Target: reverse transcriptase Ty1/copia-type domain-containing protein from Mesangiospermae, possibly a single domain of it.

Target sequence: MTIVCCLLAIAATKKWIIHQLDVNNAFLHGDLDEEVYMTPPPSYCTQGRPVFVDSENLYMADHSLFTLITHTSITIVLVYVDDILVAGNALPQIEFFKNHLFTHFKTKDLGSLKFFLGLEVARSSASIFLNQHKYALDILSDSGQLGARTASFPMEQHLKLSNENGPLLPDPSIYRRLVGHLIYLTITQSDIVYDVNILSQFLHAPCVPHMTAATRVLRYIKGSPSQGIFFSSSSTTQVTAYTDSDWVNCPTTYCSTTGYFIQLGTSPISWQTKKQTIVARSSAEAEYSAMAVTACELTWLKQLLTDLGISHPEPFHLYCDNQSALHIAHNPMFHERTKHIEIDCHIIRNKICSGLLKAIHTSSHEQIADIFTKALG

Starting minibinder: MKRRRFRLYALIYIALIILFEQYAEIAKNEGNKSEFRFAKREARKIARKLQRLIRDYEREKKQ

Predicted structure:
Amino acid sequence: MTIVCCLLAIAATKKWIIHQLDVNNAFLHGDLDEEVYMTPPPSYCTQGRPVFVDSENLYMADHSLFTLITHTSITIVLVYVDDILVAGNALPQIEFFKNHLFTHFKTKDLGSLKFFLGLEVARSSASIFLNQHKYALDILSDSGQLGARTASFPMEQHLKLSNENGPLLPDPSIYRRLVGHLIYLTITQSDIVYDVNILSQFLHAPCVPHMTAATRVLRYIKGSPSQGIFFSSSSTTQVTAYTDSDWVNCPTTYCSTTGYFIQLGTSPISWQTKKQTIVARSSAEAEYSAMAVTACELTWLKQLLTDLGISHPEPFHLYCDNQSALHIAHNPMFHERTKHIEIDCHIIRNKICSGLLKAIHTSSHEQIADIFTKALG
Amino acid sequence: MKRRRFRLYALIYIALIILFEQYAEIAKNEGNKSEFRFAKREARKIARKLQRLIRDYEREKKQ
């Protein structure tokens, strides 16, 4: 989804045309020798040769991205199992692609992008809006929550869910299906990402309190089911990231939670809640581990933006509200006590030294990533 | 080969053929003969791969 959000954010800013073609039934990717030939070459954007942007897990990939960049035009093709998106700054190049594709397949030209991968797309001269309004209403209808009263927040601030919170659900499949739908809704509703991440930890043996918490998330969604992602045409291409952690927030494992939020100008393009795999000994170490995760995503985004014809010579801005973590990140003389943290420090310091990113302090009040690490009730 | 995999690979090859033909047209209009020849050669290579993919799929389907 990050690739789609990047494409939409750039298309809104650059006023690119985006057209959609329906190509019925397709094969999922299997063993292909061509996978080796499809990695994007690092220097071809200025020469105009086609560039293939590979997915991270090619054996499980459901899509392929191609770009053709010349000094006069850009054409971008996103191939998914059932659909093709063709985007770019020159209508004749888009029509060239569509007309030639039609000579090989009886494609259905759906025109401007309006619906893709279950996501609703609306476009004006000022913006692109991505939402899942129908999907949110279908979840509410299927769960019997259309008539329920709303909740102001997805989860209560001090609620502690565990494996032993009460009686097991008689039919866990109801919970698993509901949480599965909520996970898909997090594509456009970032304010429930943390809460759905918590609920997803109990899929194996859900209890009655887990189902009650899931129902409250539905009541929150009912308050604003048309919520989505706004991509402004007045935005810039400056990349900004916020990283945060909630130290020792798992009552079972004592692992911390990483949260990050990444914008292209004002447009959100990547966000995540993820449980850390190693127990941090301090809030500074938890925050620094979250910075390392975020830096890896920023590294990948740098290459993606280059492949989409976006130059970003200035460092990406990485905001963190922990001064001790920032001090560790900037001080090469600091020696970490564990090998895992030492590797993270090396990664972060290398990215700062190379000019990829700049680590900057932000106040806890202005920390946007908080919604990915804790219930804000 | 499953039908979904066949369709995906066929679409990938066709998309690449078309993009190389687009690049060839741009190179021709700019007078860049070496890039024109490169783009045409790459398009032909992919077209042969596509023809092989189609033949192999049709042969398997009959069995």

Every structure and binding effect described here is predicted by computation, not measured.

## Variant 1: position 4

The mutation is p.Arg4Lys, and the binder's predicted hold on the target is about the same as in the starting design. Neither side chain makes a steady contact from this early position in helix 1. The pose shifts, bringing binder Ile26 against target Gln93 and breaking the salt bridge between binder Glu35 and target Arg49. The starting design stays.

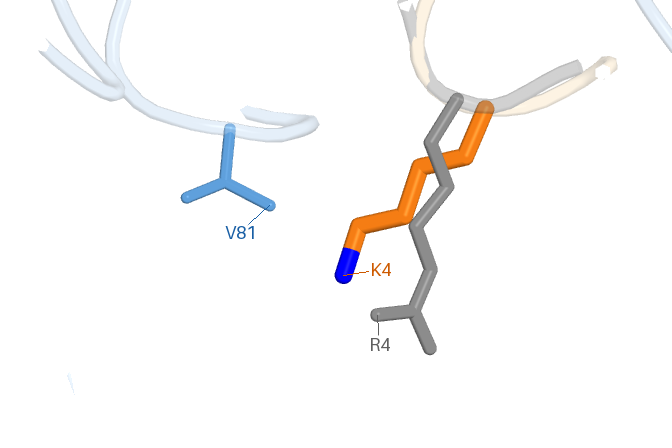
Binder mutation p.Arg4Lys near target Val81, with the old side chain gray, the new one orange and target residues blue. Each close-up shows one of several predicted models, with close polar atoms joined by dashes; the text goes by what most predictions agree on, which may be fewer bonds.

## Variant 2: position 15

With p.Ala15Lys, the binder is predicted to hold the target far less firmly. Ala15, in helix 1, rests against target Phe66 and Phe97, whereas the lysine variant has no reliable pose. A long, charged side chain probably cannot fit between these aromatic rings. Alanine stays.

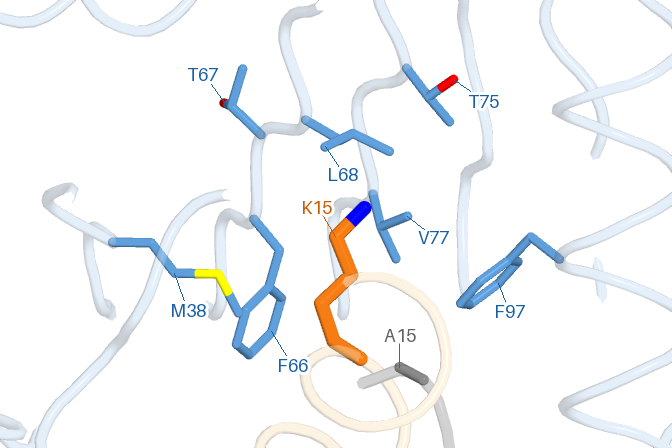
p.Ala15Lys among target Phe66, Val77 and Phe97.

## Variant 3: positions 7, 26, 30 and 49

Together, p.Arg7Met, p.Ile26Arg, p.Glu30Ala and p.Lys49Gln may leave the binder much weaker, according to the prediction, and it cannot be placed with confidence. Beforehand, binder Arg7 hydrogen-bonds to the backbone of target Val23 and Asn24, and binder Ile26 touches target Thr70. Binder Glu30 has no steady partner, and binder Lys49 only grazes target Tyr37. Methionine cannot donate arginine's hydrogen bonds, but no single mutation can be blamed. All are dropped.

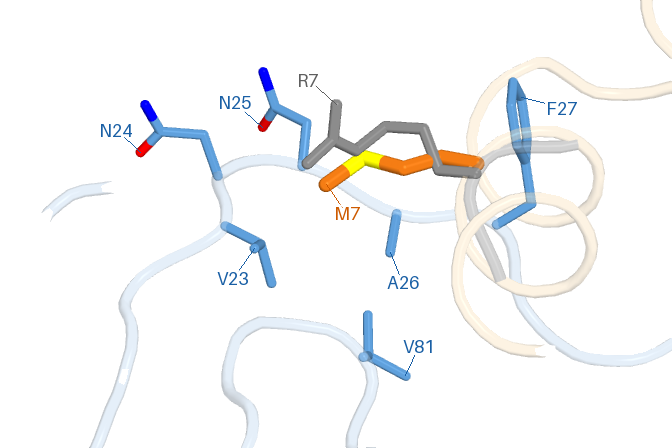
p.Arg7Met beside target Val23, Asn24 and Phe27, overlaid on the earlier pose.

## Variant 4: positions 5, 12, 18 and 23

Incorporating p.Arg5Lys, p.Ile12Phe, p.Ile18Leu and p.Tyr23Gln is predicted to reduce affinity sharply, leaving no dependable pose. Binder Arg5 has no steady contact, but the others line the binding face of helix 1. Ile12 meets target Ser64 and Phe66; Ile18 meets target Phe96, Phe97, His100 and Leu101; and Tyr23 covers target Gly48, Arg49, Pro50 and Leu68. Reshaping these together may spoil the fit, and the set is discarded.

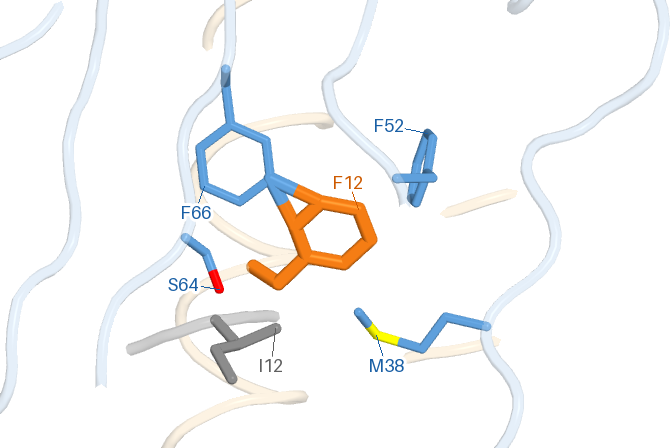
p.Ile12Phe beside target Phe52, Ser64 and Phe66.

## Variant 5: position 11

p.Leu11Ile, within the binding region of helix 1, has a roughly neutral influence on predicted binding. Isoleucine keeps leucine's contacts with target Val23, Val79 and Phe105 and adds Ile84. As the pose shifts, binder Arg7 leaves target Phe27 and binder Ala15 leaves target Phe66. This hydrophobic pocket seems to accept either shape, and leucine is retained.

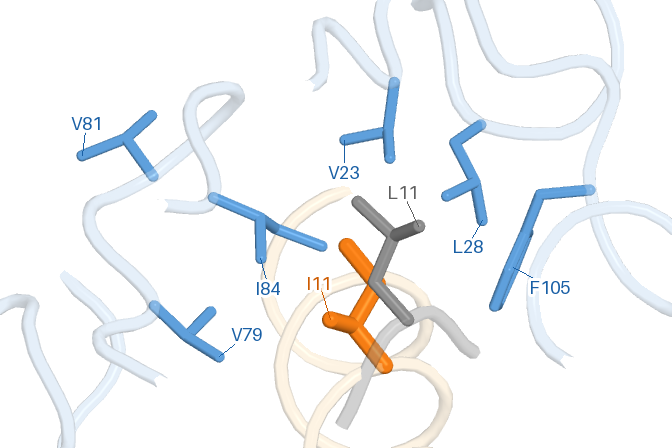
p.Leu11Ile among target Val23, Val79, Ile84 and Phe105.

## Variant 6: position 35

The mutation is p.Glu35Asp, and the predicted hold is essentially unchanged. The shorter acid in helix 2 loses the salt bridge to target Arg49. In the shifted pose, binder Arg5 hydrogen-bonds to the backbone of target Leu58 and binder Ile26 reaches target Gln93, while binder Ala15 loses target Phe66. As in variant 1, the salt bridge looks dispensable or easily offset. Glutamate stays.

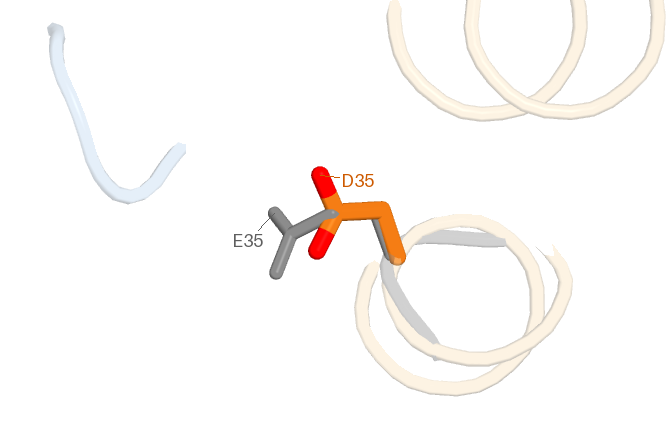
p.Glu35Asp, with no target residue close enough to draw.

## Variant 7: position 5

With p.Arg5Met, the binder is predicted to hold the target about as firmly as before. The pose moves, but neither residue engages the target steadily, which may be why removing the charge matters little. The starting design remains the best design so far.

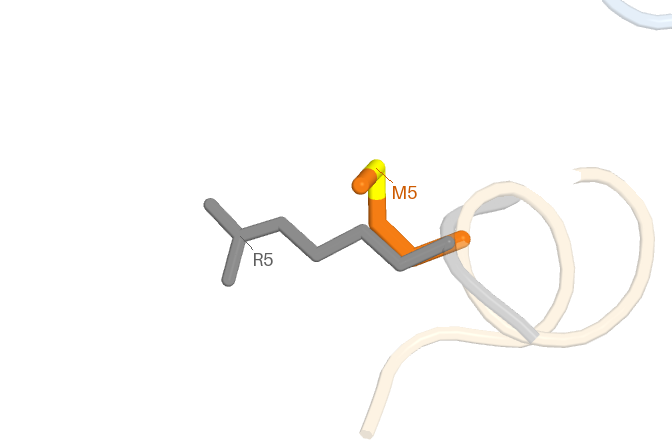
p.Arg5Met, with no target residue near enough to show.

## Variant 8: positions 16, 18, 21 and 35

Combining p.Leu16Phe, p.Ile18Met, p.Glu21Arg and p.Glu35Leu may make the binder far less potent, the prediction suggests, and no trustworthy pose emerges. Originally, binder Leu16 lies against target Phe66, Ile18 against the target helix carrying Phe96 and Phe97, and Glu21 at the edge of target Phe96. Binder Glu35 pairs with target Arg49. Since that pairing can be lost at little cost, altered packing along helix 1 is a plausible, unproven cause. None is kept.

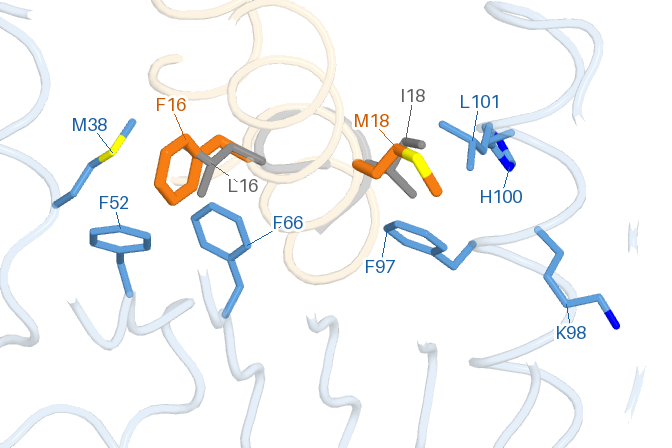
p.Ile18Met and p.Leu16Phe near target Phe66, Phe97, His100 and Leu101, overlaid on the earlier pose.

## Variant 9: position 12

Incorporating p.Ile12Gln is predicted to boost affinity. Isoleucine lies against target Ser64 and Phe66; glutamine contacts target Leu58, Ser64 and Val79 and hydrogen-bonds to Ser64. The pose shifts, and binder Tyr13 gains packing and a hydrogen bond with target Tyr59. Glutamine probably suits this strand because its stem can pack while its amide satisfies a polar partner. This becomes the best design so far.

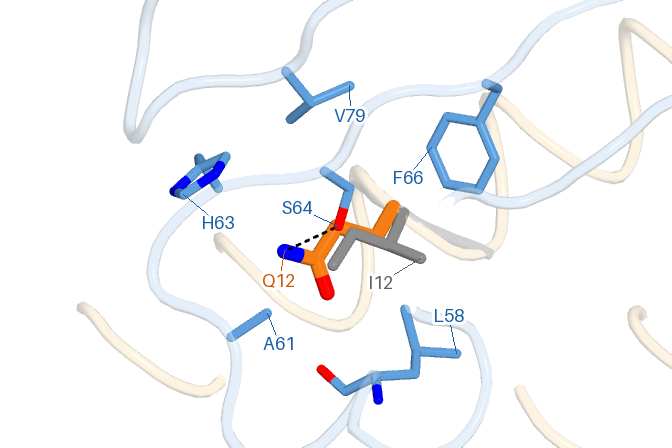
p.Ile12Gln among target Leu58, Ser64, Phe66 and Val79.

## Variant 10: position 26

p.Ile26Asp, toward the end of helix 1, disfavors predicted binding. Isoleucine rests on target Thr70 and Gln93, while aspartate makes only a hydrogen bond to Gln93. Although binder Ile18 gains contact with target Phe96, the new interactions apparently do not repay the lost nonpolar packing. Isoleucine stays.

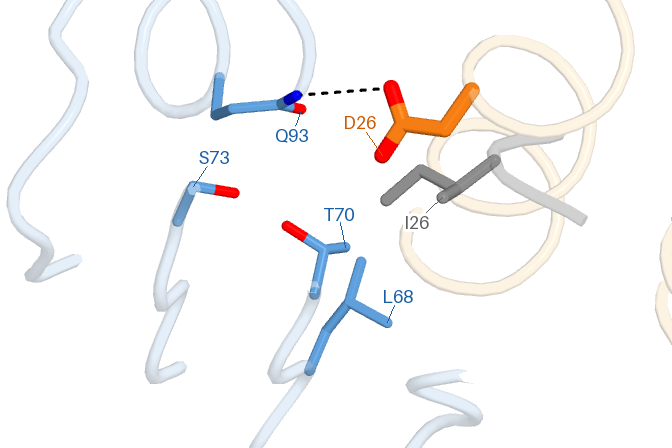
p.Ile26Asp near target Leu68, Thr70 and Gln93.

## Variant 11: positions 10, 14, 36 and 38

The mutations are p.Ala10Ser, p.Ile14Met, p.Phe36Tyr and p.Phe38Tyr, and the predicted hold is tighter. Binder Met14 reaches target His104 as well as Phe105, where isoleucine, in the preceding best design, meets only Phe105. Binder Ser10 brushes target Phe105 in addition to Leu28. In helix 2, position 36 remains without a steady partner, and position 38 loses target Arg49. The pose shifts, separating binder Tyr9 from target Tyr59 and binder Gln12 from target Leu58.

Methionine's flexible reach may help, but its contribution is not isolated. The whole set joins Gln12 in the best design so far.

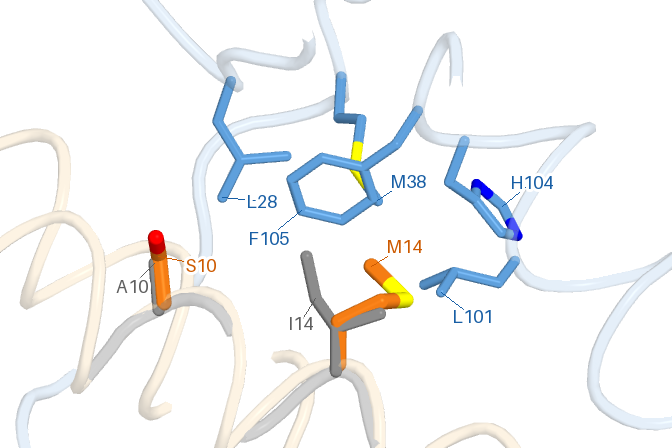
p.Ile14Met and p.Ala10Ser near target Leu28, Leu101, His104 and Phe105.

## Variant 12: positions 12, 19, 20 and 42

With p.Gln12Asn, p.Leu19Trp, p.Phe20Met and p.Glu42Met, the binder is predicted to grip much less firmly, and its placement becomes uncertain. Beforehand, binder Gln12 touches target Ser64 and Phe66, and binder Leu19 nestles among target Phe66, Thr75, Val77 and Phe97. Binder Phe20 and Glu42 have no steady contacts. Tryptophan may overfill the pocket and asparagine may fall short of the strand, but these effects cannot be separated. The set is dropped.

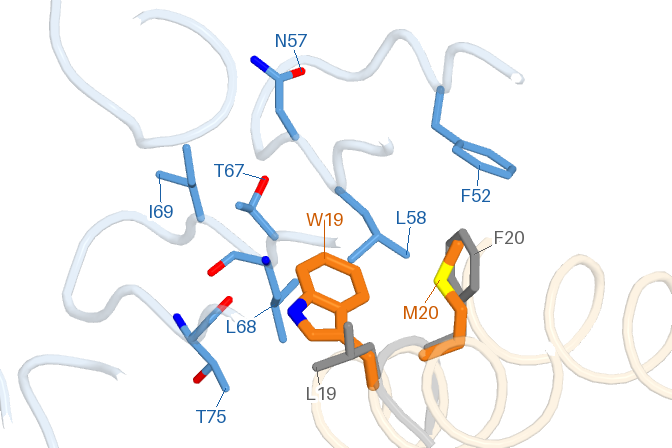
p.Leu19Trp and p.Phe20Met near target Phe52, Leu68 and Thr75, overlaid on the earlier pose.

## Variant 13: position 18

p.Ile18Glu may render the binder far less potent than the best design so far, by prediction. Isoleucine sits against target Phe96, Phe97, His100 and Leu101; with glutamate, no convincing pose is found. Burying a carboxylate on this largely hydrophobic surface is probably costly. The leucine and methionine tried earlier came with other mutations, so whether they would fit remains open. Isoleucine stays.

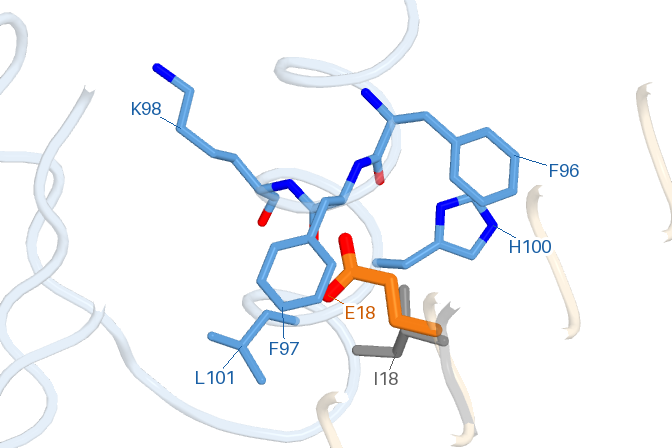
p.Ile18Glu against target Phe96, Phe97, His100 and Leu101, overlaid on the earlier pose.

## Variant 14: position 7

Incorporating p.Arg7Lys is predicted to raise affinity. Both residues form a salt bridge with target Asp82 and hydrogen-bond to the backbone of target Asn24. Lysine gives up contact with target Phe27 but touches target Val23 and bonds to its backbone. In the shifted pose, binder Leu8 meets target Val81, and binder Tyr9 regains its packing and backbone hydrogen bond with target Tyr59. The compact ammonium group may fit this loop better while preserving the charge. The mutation is kept.

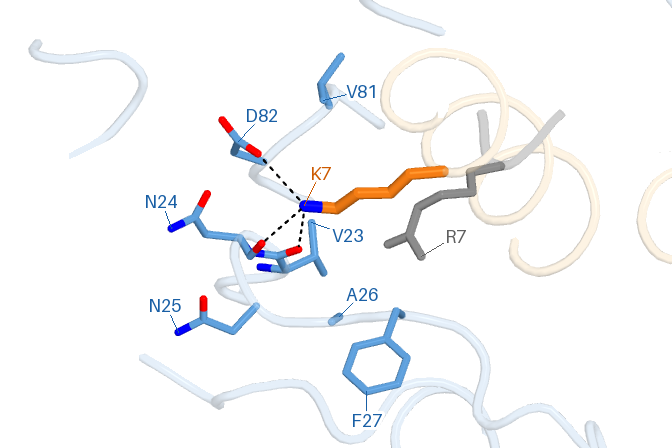
p.Arg7Lys beside target Val23, Asn24, Phe27 and Asp82.

## The resulting design

Variant 14 is the best overall, carrying p.Arg7Lys, p.Ala10Ser, p.Ile12Gln, p.Ile14Met, p.Phe36Tyr and p.Phe38Tyr. It is predicted to bind far better than the starting design, with a confidently modelled interface.

Final sequence: MKRRRFKLYSLQYMALIILFEQYAEIAKNEGNKSEYRYAKREARKIARKLQRLIRDYEREKKQ

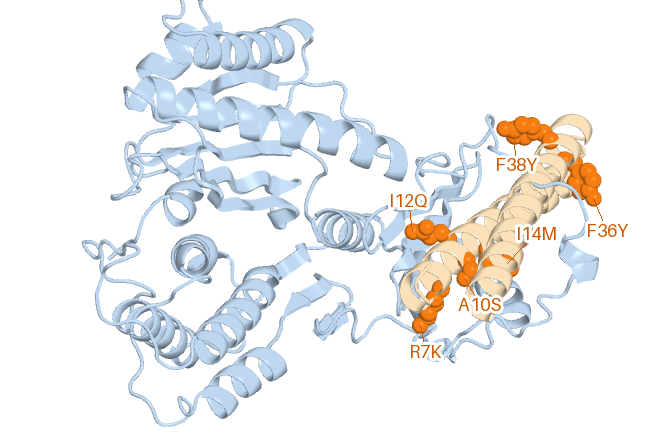
The final complex, with the target pale blue, the binder pale orange and side chains that differ from the start as orange spheres.

## What this target wants

The predictions favor an interface carried by a hydrophobic face of binder helix 1. Position 11 takes leucine or isoleucine against target Val23 and Phe105, with binder Met14 alongside on target Leu101, His104 and Phe105. Small Ala15 and aliphatic Ile18 and Leu19 cover the patch around target Phe66, Phe96 and Phe97, and binder Ile26 packs against target Thr70 and Gln93.

Polar groups are favored at specific sites: lysine at binder position 7 for target Asp82 and the Val23–Asn24 backbone, and glutamine at 12 for target Ser64. Binder Tyr9 bonds to the target Tyr59 backbone and binder Gln22 to target Thr75 and Gln93, though neither is tested by mutation. Helix 2 adds contacts with target Leu28, Leu32, Tyr37 and Cys45.

The substitutions tried singly at binder positions 4, 5 and 35 offer little. The predictions argue most strongly against lysine at 15 and glutamate at 18, and also against aspartate at 26, each of which puts a charge where a nonpolar side chain packs.